A binder for this histidine triad (HIT) family protein from Pseudomonadota has to recognize a surface made largely of nonpolar side chains. The site is mostly helical, with a few polar and charged groups among leucines, isoleucines and aromatic rings. Such a surface offers plenty of area to bury but few directional interactions, so the chemical problem is to make one arrangement of the two proteins clearly preferable to the alternatives.

Target sequence: MSSALSLESPAVLKHIDIYQTLINRMAANSAACKQWAITLVSAILVFALEKGSAEAAAVAVIPVFMFYFLDTYYLSLERKFRGAYSSFLDKLHGSTLNINELYRVTVDRKLPTNFLSALLSWSVWPFYLGMMGLALLGVIW

Starting binder sequence: GIEELVEAYKKRIEEILDNDDDDIPDKDIVRASIIEALILGIELAQMPGGADYFIDFLEWYIDLVKKKYPKQVKGILMAEILLLFVKMFANW

A model of the two together, with the target as the first chain:
Amino acid sequence: MSSALSLESPAVLKHIDIYQTLINRMAANSAACKQWAITLVSAILVFALEKGSAEAAAVAVIPVFMFYFLDTYYLSLERKFRGAYSSFLDKLHGSTLNINELYRVTVDRKLPTNFLSALLSWSVWPFYLGMMGLALLGVIW
Amino acid sequence: GIEELVEAYKKRIEEILDNDDDDIPDKDIVRASIIEALILGIELAQMPGGADYFIDFLEWYIDLVKKKYPKQVKGILMAEILLLFVKMFANW
């Protein structure tokens, strides 16, 4: 039974595809967060600068924080899926993979630790710090 | 096209910055011009290849404002930060 789960097995190849799809979706969602953050902050700043309202410009802080945490969430999920994929490959190579594990994606439930690590990632915090700077320039102008 | 759009905004910005009325504070003149630049950026974000046009526009805009209103540091800084973001993160 274990020898039937070779690298050529259609079930194993499909399971690999599931992991890659999940990883790629999280990366794409992270990129979308940055695009929406730029667009919403710019639109809010146009409105606030036309009205001369520091209160209106301060509203831009909301989408900056919202997309920062959402982007961080997607990065943390991507890291979890990569870890689960690595564990799956280890079992496949060691011939310890059970057929009951196929088509199940299991992730570590230590979300707060992985989330905090993602918050401080170089791919996330510098972008949102810069967006916060734009919002603050709008407030103090 | 894109070239016509950018040229329309450049002309509008030049008219804003060539203010004849000494009663209007320099701060308000530069603010009006940066609003036009932000709107152009939003429109170019909807267009394929718009990032390259916006980079060229921002370089022109920053140079113009530094020449005409060198003491308007907040507006110049906002435009320079926008230029940095477009250069670093443009997927437009």
């Amino acid at each position: 039974m274990s020898s039937a789960l070779s690298l050529e097995s259609p079930a194993v190849l499909k399971h690999i595809d599931i992991y890659q799809t999940l990883i790629n979706r999280m990366a794409a969602n992270s990129a979308a967060c940055k695009q929406w953050a730029i667009t919403l902050v710019s639109a809010i700043l146009v409105f606030a600068l036309e009205k001369g309202s520091a209160e209106a410009a301060a509203v831009a802080v909301i989408p900056v924080f919202m997309f920062y945490f959402l982007d961080t969430y997607y990065l943390s999920l991507e890291r979890k899926f990569r870890g689960a994929y690595s564990s799956f490959l280890d079992k496949l190579h060691g011939s310890t993979l059970n057929i009951n594990e196929l088509y199940r994606v299991t992730v570590d439930r230590k979300l707060p630790t992985n989330f905090l690590s993602a918050l401080l990632s170089w791919s996330v915090w510098p972008f949102y710090l810069g967006m916060m700077g734009l919002a603050l320039l709008g407030v103090i102008w | 096209g894109i070239e016509e759009l950018v040229e329309a905004y450049k002309k509008r910005i030049e008219e804003i910055l060539d203010n004849d009325d000494d009663d209007i504070p320099d701060k308000d003149i530069v603010r009006a011009s940066i609003i036009e630049a932000l709107i152009l950026g939003i429109e170019l974000a909807q267009m394929p290849g718009g990032a390259d046009y916006f980079i060229d526009f921002l370089e022109w805009y920053i140079d113009l404002v530094k020449k005409k209103y060198p003491k308007q540091v907040k507006g110049i800084l906002m435009a320079e930060i926008l230029l940095l973001f477009v250069k670093m993160f443009a997927n437009w």

All structures and binding effects described here are computed predictions, and however plausible, none has been measured.

The binder is a 92-residue miniprotein that meets the target mainly through its second and fourth helices. On helix 2, binder residues K27, V30, R31 and I34 gather around the target's C-terminal W141, while the binder's I35, L38, I39 and I42 follow a target helix from E50 back to S42. On helix 4, binder residues K74, L77, M78, I81, L82, F85 and F89 cover the target from W141 back to F127. Each mutant carries one edit and is compared with the incumbent, the best design up to that point.

G75K, in binder helix 4, is expected to reduce affinity. The original glycine only grazes target W141, and with lysine in its place the model cannot settle on a bound arrangement. Glycine has no side chain, so a reasonable inference is that this position leaves little room for one, and that added bulk disturbs the packing near the target's indole ring. The starting design remains the incumbent.

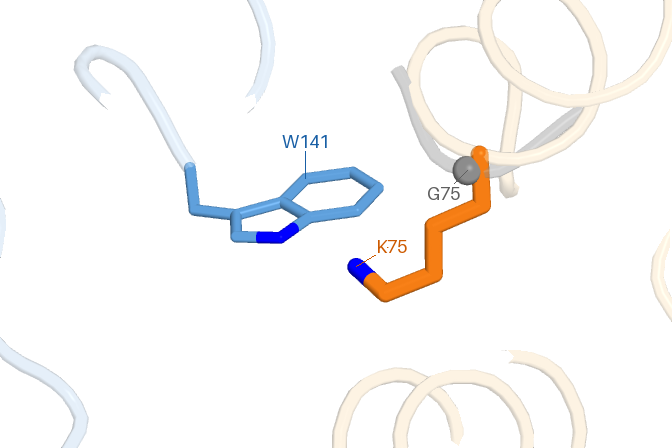
The binder edit G75K beside target W141, with the old side chain in gray, the new one in orange and the target in blue. Only one of the repeated predictions is pictured each time, with dashes for its possible hydrogen bonds; the discussion ignores those that don't recur across predictions.

With R31V in helix 2, the binder is less likely to bind, by the model. R31 lies against target L49 and W141 and forms a hydrogen bond to the backbone of W141. Arginine suits such a spot because its long aliphatic stem can cover nonpolar groups while its charged tip stays near polar atoms or water. The mutant has no reliable docked structure, but valine is probably too short to span the same surface. The edit is dropped.

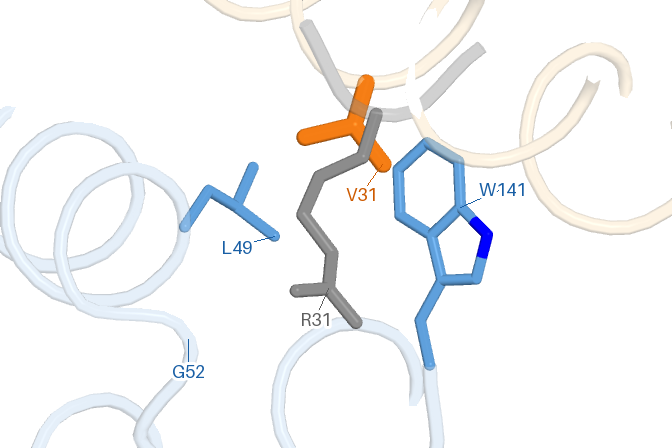
R31V on the binder, shown with target L49, G52 and W141.

The helix 4 edit M78A is also expected to reduce affinity. Methionine here touches both L137 and W141 of the target, joining the end of a target helix to the terminal tryptophan. The alanine mutant cannot be placed on the target with confidence. A lone methyl group presumably fails to reproduce the shape that methionine supplies, and M78 is kept.

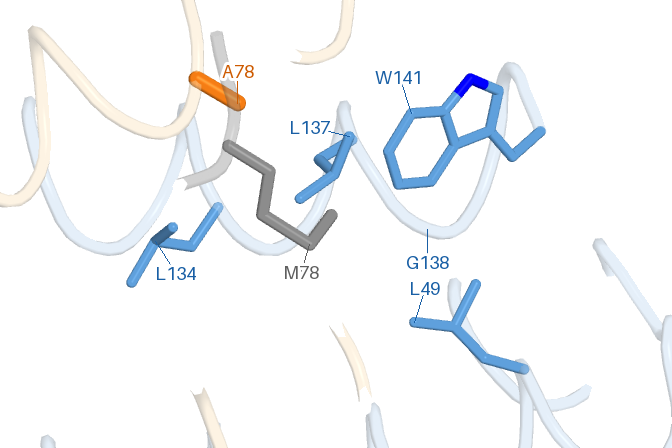
M78A on the binder, among target L49, L134, L137, G138 and W141.

W92S, at the binder's C terminus, is expected to enhance affinity. The tryptophan sits in a loop and donates a hydrogen bond to target Q35, whereas serine makes no persistent contact with the target. Packing is also lost between binder K27 and target W141 and between binder F89 and target F127. These losses do not explain the gain. Removing a bulky terminal ring may let the rest of the binder seat more easily, but that is conjecture. The W92S mutant becomes the incumbent.

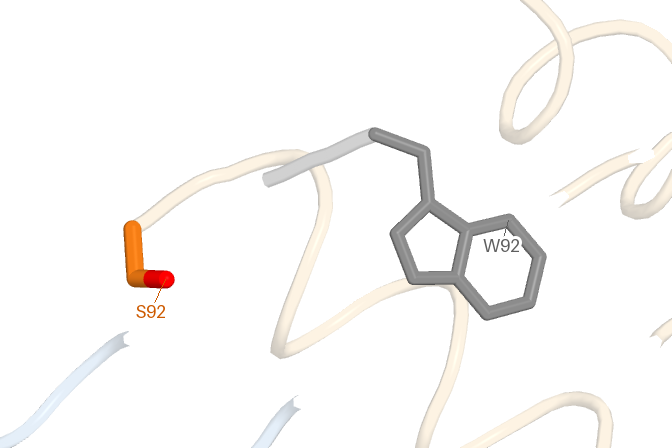
W92S, with the old binder laid onto the new pose and no target residue near enough to be drawn.

On the W92S background, R31V makes the binder far less likely to bind, by the model. In this incumbent the arginine still rests on target L49 and W141, and valine again leaves the complex without a dependable geometry. The hydrogen bond from R31 seen in the starting design is not among its contacts here, which suggests that the reach and packing of the side chain matter in their own right. R31 stays.

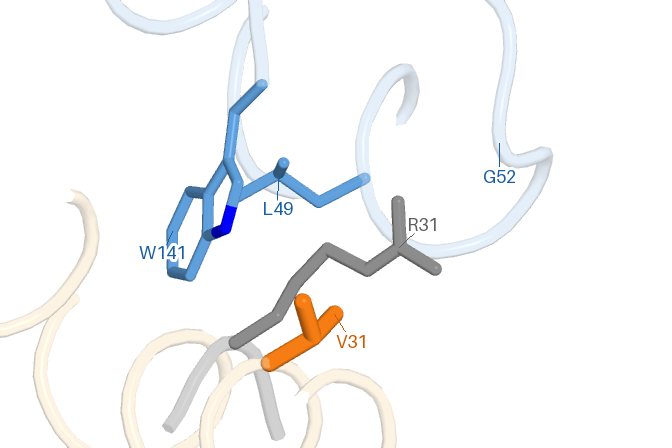
R31V in the W92S binder, with target L49, G52 and W141.

M78F is expected to reduce affinity sharply. The incumbent's methionine contacts target L137 and W141, and no trustworthy complex emerges once phenylalanine replaces it. Since phenylalanine is amply hydrophobic, nonpolar character alone appears insufficient at this position. A flat, rigid ring may be unable to follow the path taken by the flexible methionine chain.

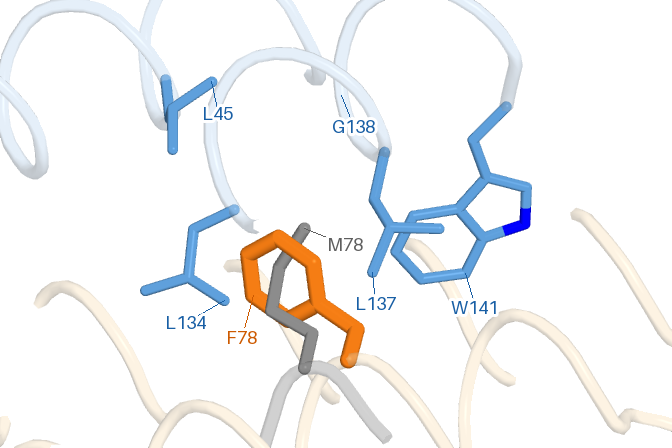
Binder edit M78F, surrounded by target L45, L134, L137, G138 and W141.

By the model, the M78W mutant is much less likely to bind. Tryptophan puts a still larger ring system where methionine meets target L137 and W141, and the position of the binder becomes uncertain. With alanine on the small side and two aromatics on the large side, the results point to a space with fairly strict limits on size and shape. Neither aromatic edit is carried forward.

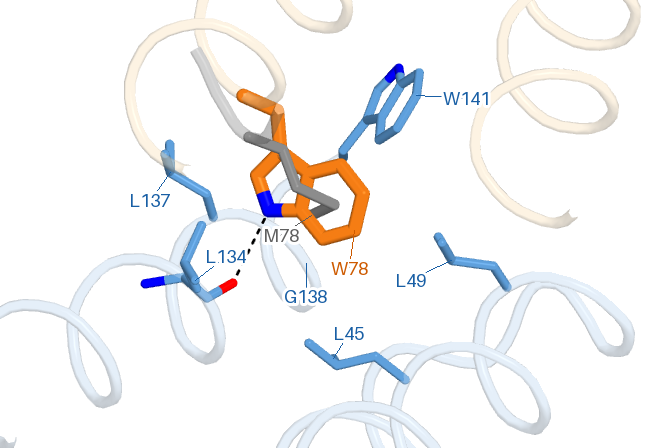
Binder edit M78W, with target L45, L49, L134, L137, G138 and W141.

G75W is expected to reduce affinity by a wide margin. Because the glycine is only just in touch with target W141, a large aromatic side chain could in principle add contact there, yet the model finds no convincing way to dock this mutant. Lysine and tryptophan differ greatly in chemistry and both are unfavorable, so their shared bulk is the likelier cause. Glycine may be what allows close packing at this point on helix 4.

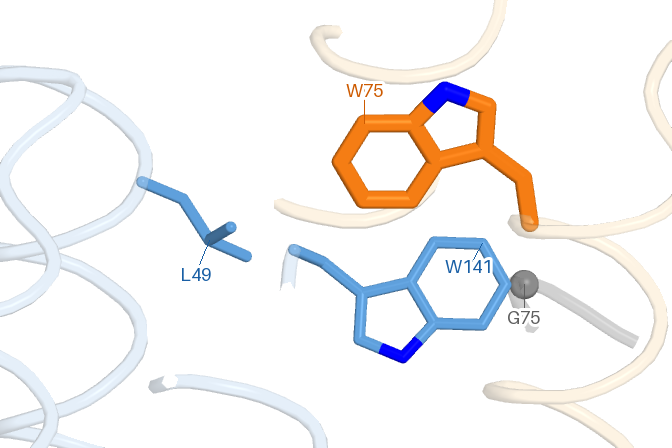
G75W on the binder, next to target L49 and W141.

In helix 2, L38N leaves the design far less likely to bind, according to the model. The leucine sits against target V46, within the binder's run of aliphatic side chains, and the asparagine mutant yields no well-defined complex. Asparagine branches at the same point as leucine but is smaller and polar. It probably covers the target's valine poorly, and its amide would give up water without an obvious partner in return. L38 is retained.

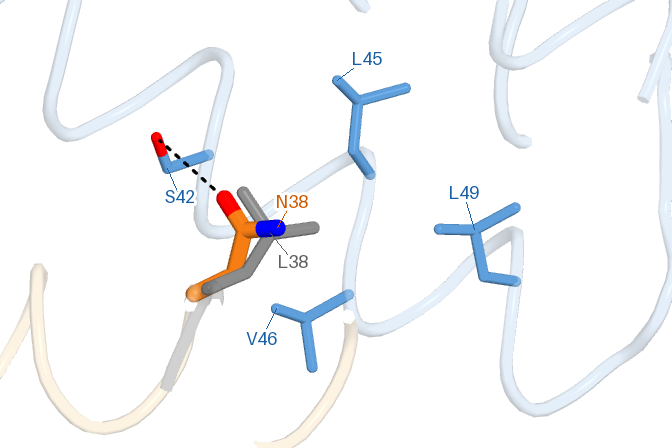
L38N on the binder, facing target S42, L45, V46 and L49.

M78L is expected to reduce affinity greatly. Leucine is usually a conservative replacement for methionine, with similar volume and hydrophobicity. Here, however, the contacts with target L137 and W141 give way to an unresolved binding mode. Leucine is shorter and branched, so the inference is that this position depends on the length and slenderness of methionine. The W92S mutant is still the incumbent.

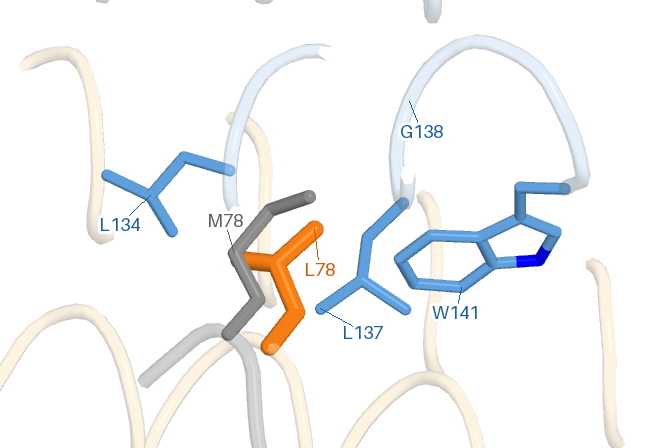
Binder edit M78L, shown against target L134, L137, G138 and W141.

L84F, in helix 4, is expected to enhance affinity greatly. Neither the leucine nor the phenylalanine holds a steady contact with the target in this comparison, and the changes appear elsewhere. Binder L38 and M78 both gain contact with target L45, and binder F85 gains contact with target P126. The effect therefore seems indirect: the larger ring may adjust how the binder's helices sit, bringing both interface helices closer against the target. The edit is kept, and W92S+L84F becomes the incumbent.

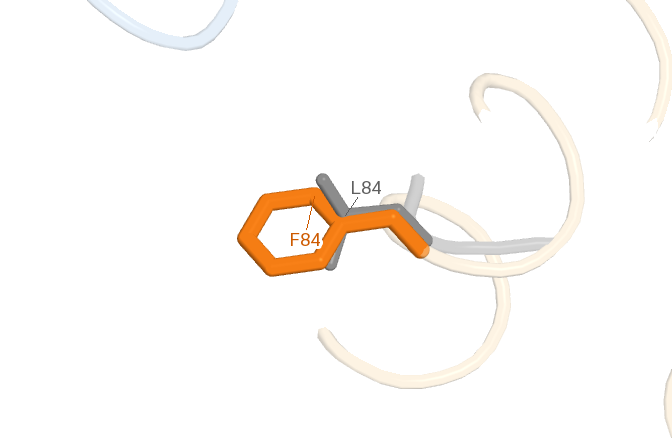
L84F on the binder, with no target residue close enough to be shown.

Against this incumbent, the M78R mutant is far less likely to bind, by the model. Methionine now touches target L45 as well as L137 and W141, so it bridges two target helices. The arginine mutant has no credible placement. Arginine is long and flexible, but it ends in a broad, charged guanidinium group that is probably costly to bury among these nonpolar residues. Like the earlier replacements, it lacks methionine's combination of reach, narrow shape and low polarity.

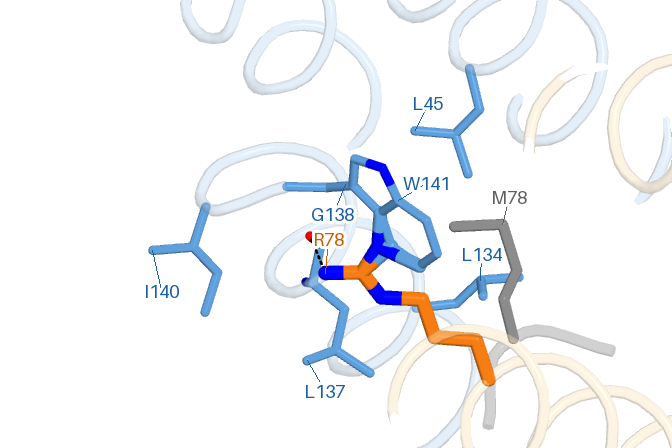
M78R on the binder, amid target L45, L134, L137, G138, I140 and W141.

L38V is expected to reduce affinity steeply. In the incumbent, the binder's leucine reaches target S42, L45 and V46, and with valine the model no longer locates the binder reliably. Valine is nonpolar, but it is shorter, branches next to the backbone and is less favorable in a helix. Taken with L38N, this suggests that the position needs the full reach of leucine's hydrocarbon side chain. The edit is set aside.

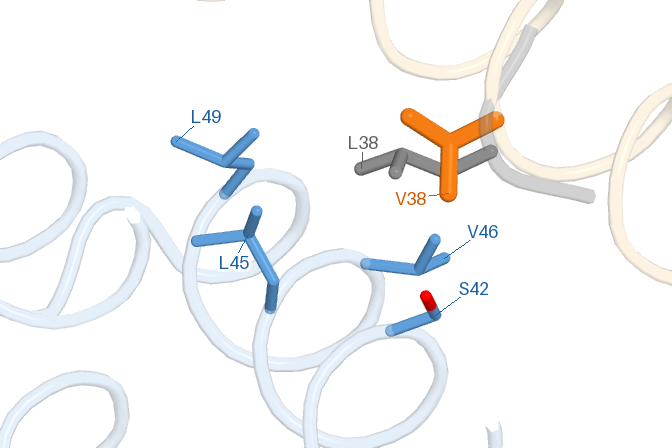
Binder edit L38V, opposite target S42, L45, V46 and L49.

The model rates the L77F mutant as much less likely to bind. This helix 4 position contacts target L137 with either side chain, but the surrounding interface shifts. Binder L38 loses target L45, binder K74 loses target L137, and the backbone of binder K27 loses its hydrogen bond to target W141, although K27 gains packing against that residue. The larger ring may preserve its own contact at the price of nudging other residues out of place. L77 stays.

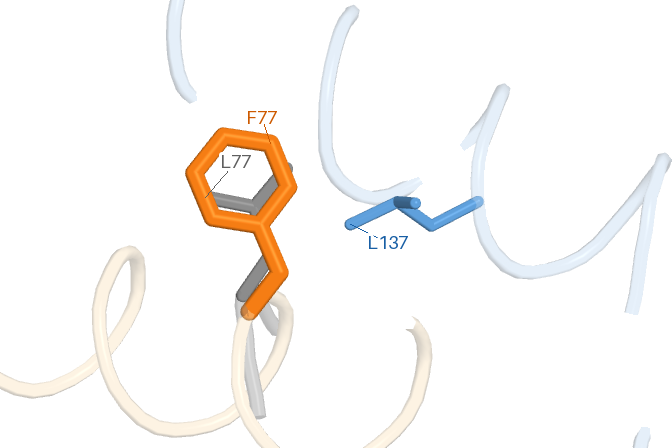
L77F on the binder, alongside target L137.

M88W is expected to leave affinity about the same. Near the end of binder helix 4, methionine touches target F127, and tryptophan keeps that contact while extending to target P126. This part of the interface apparently has room for a large ring, but the added contact brings no clear predicted benefit. The incumbent keeps M88.

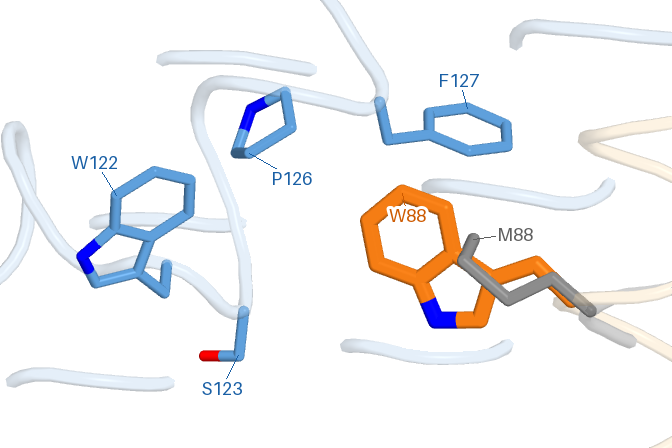
Binder edit M88W, near target W122, S123, P126 and F127.

With I42V in helix 2, the design is less likely to bind, by the model. The binder's isoleucine covers target S42 and A43, whereas valine, one carbon smaller, reaches only target S42. Elsewhere the backbone of binder A45 gains a hydrogen bond to target Q35, and the backbone of binder K27 loses its bond to target W141. The reduced coverage of the target helix is a plausible cause, and the edit is not adopted.

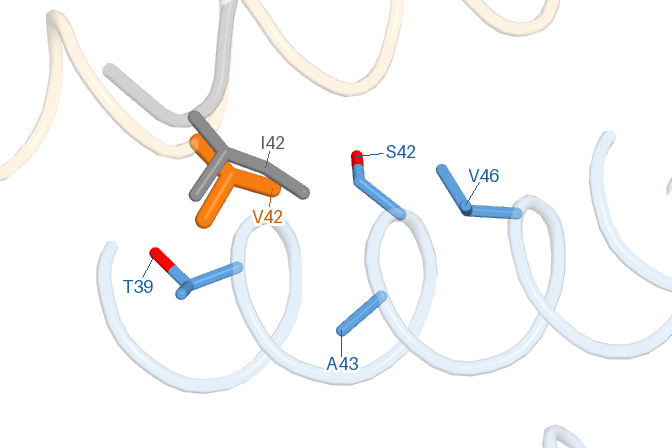
I42V on the binder, across from target T39, S42, A43 and V46.

I34L, also in helix 2, is expected to reduce affinity severely. Both isomers lie against target W141. The mutant gains a hydrogen bond from binder R31 to the backbone of W141 and packing between binder K74 and the same residue. It loses the bond from the binder's K27 backbone to W141, and binder L38 parts from target S42 and L45. Moving the branch point may change how helix 2 rests on the tryptophan and loosen its fit a turn further along. I34 is retained.

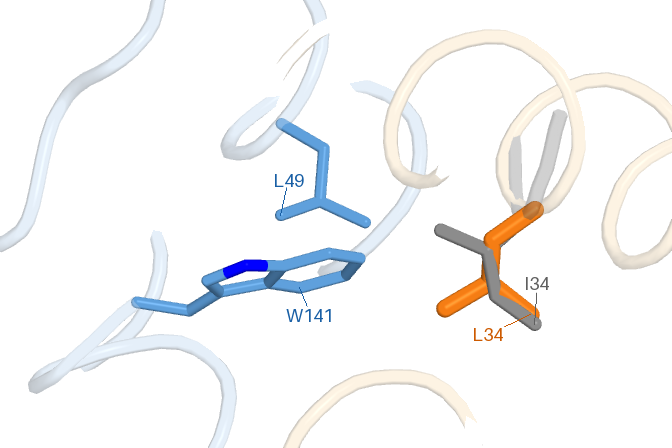
Binder edit I34L, beside target L49 and W141.

F85N, in helix 4, is expected to enhance affinity. Phenylalanine contacts target P126, F127, G130 and M131, and asparagine keeps all of these except P126. The backbone of binder A45 gains a hydrogen bond to target Q35, while binder M78 loses contact with target L45. Binder K27 now rests against target W141 and bonds to its backbone, in place of the bond made by the backbone of K27 itself. A smaller side chain over target G130 may let the binder settle differently, although this mutant alone cannot separate size from polarity. The edit is carried forward.

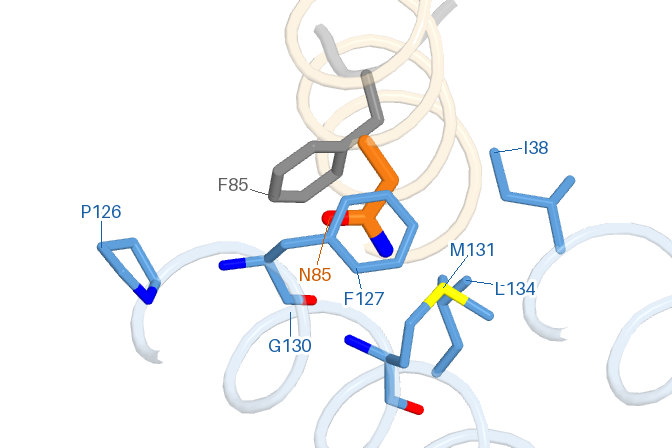
F85N on the binder, with target I38, P126, F127, G130, M131 and L134.

The best design overall is W92S+L84F+F85N. By the model it is far more likely to bind than the starting design, and its interface is predicted with confidence.

Final binder sequence: GIEELVEAYKKRIEEILDNDDDDIPDKDIVRASIIEALILGIELAQMPGGADYFIDFLEWYIDLVKKKYPKQVKGILMAEILLFNVKMFANS

In this complex, binder F84 does touch target P126, binder M88 lies against target S123, P126 and F127, and binder F89 meets target K34, Q35 and I38.

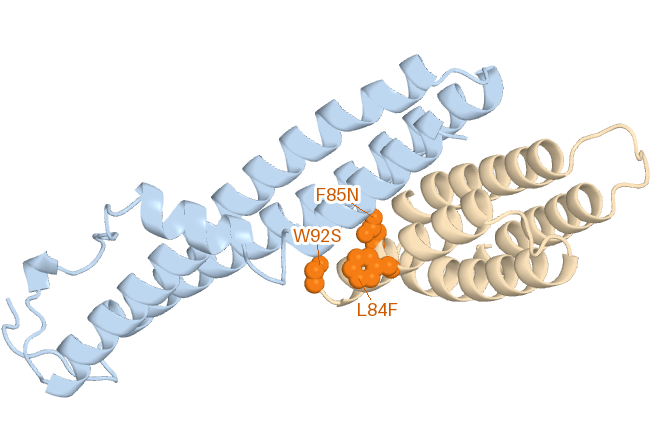
The whole final complex, with the target in pale blue, the binder in pale orange and the side chains that differ from the start as orange spheres.

The predictions favor a binder that encloses target W141 and lays closely fitted aliphatic side chains along the neighboring target helices. On binder helix 2, this means K27, V30, a long arginine at 31 and isoleucine at 34 around the tryptophan, followed by leucine at 38 and isoleucine at 42 over the target stretch from S42 to V46. On binder helix 4, it means glycine at 75, leucine at 77 against target L137, and a slender, flexible methionine at 78, which is preferred to every replacement tried. Binder I35, I39, K74, I81 and L82 also line the interface, but their preferences are untested.

Toward the binder's C terminus the predictions allow more change, favoring phenylalanine at 84, asparagine at 85 and serine at 92, and accepting either methionine or tryptophan at 88. They argue against bulk at binder position 75, aromatic rings at 77 or 78, a short, branched or charged residue at 78, shorter side chains at 31, 38 or 42, and a polar amide at 38. Even exchanges as mild as I34L and M78L are strongly disfavored, so around target W141 the model asks for a particular side-chain shape as well as hydrophobicity.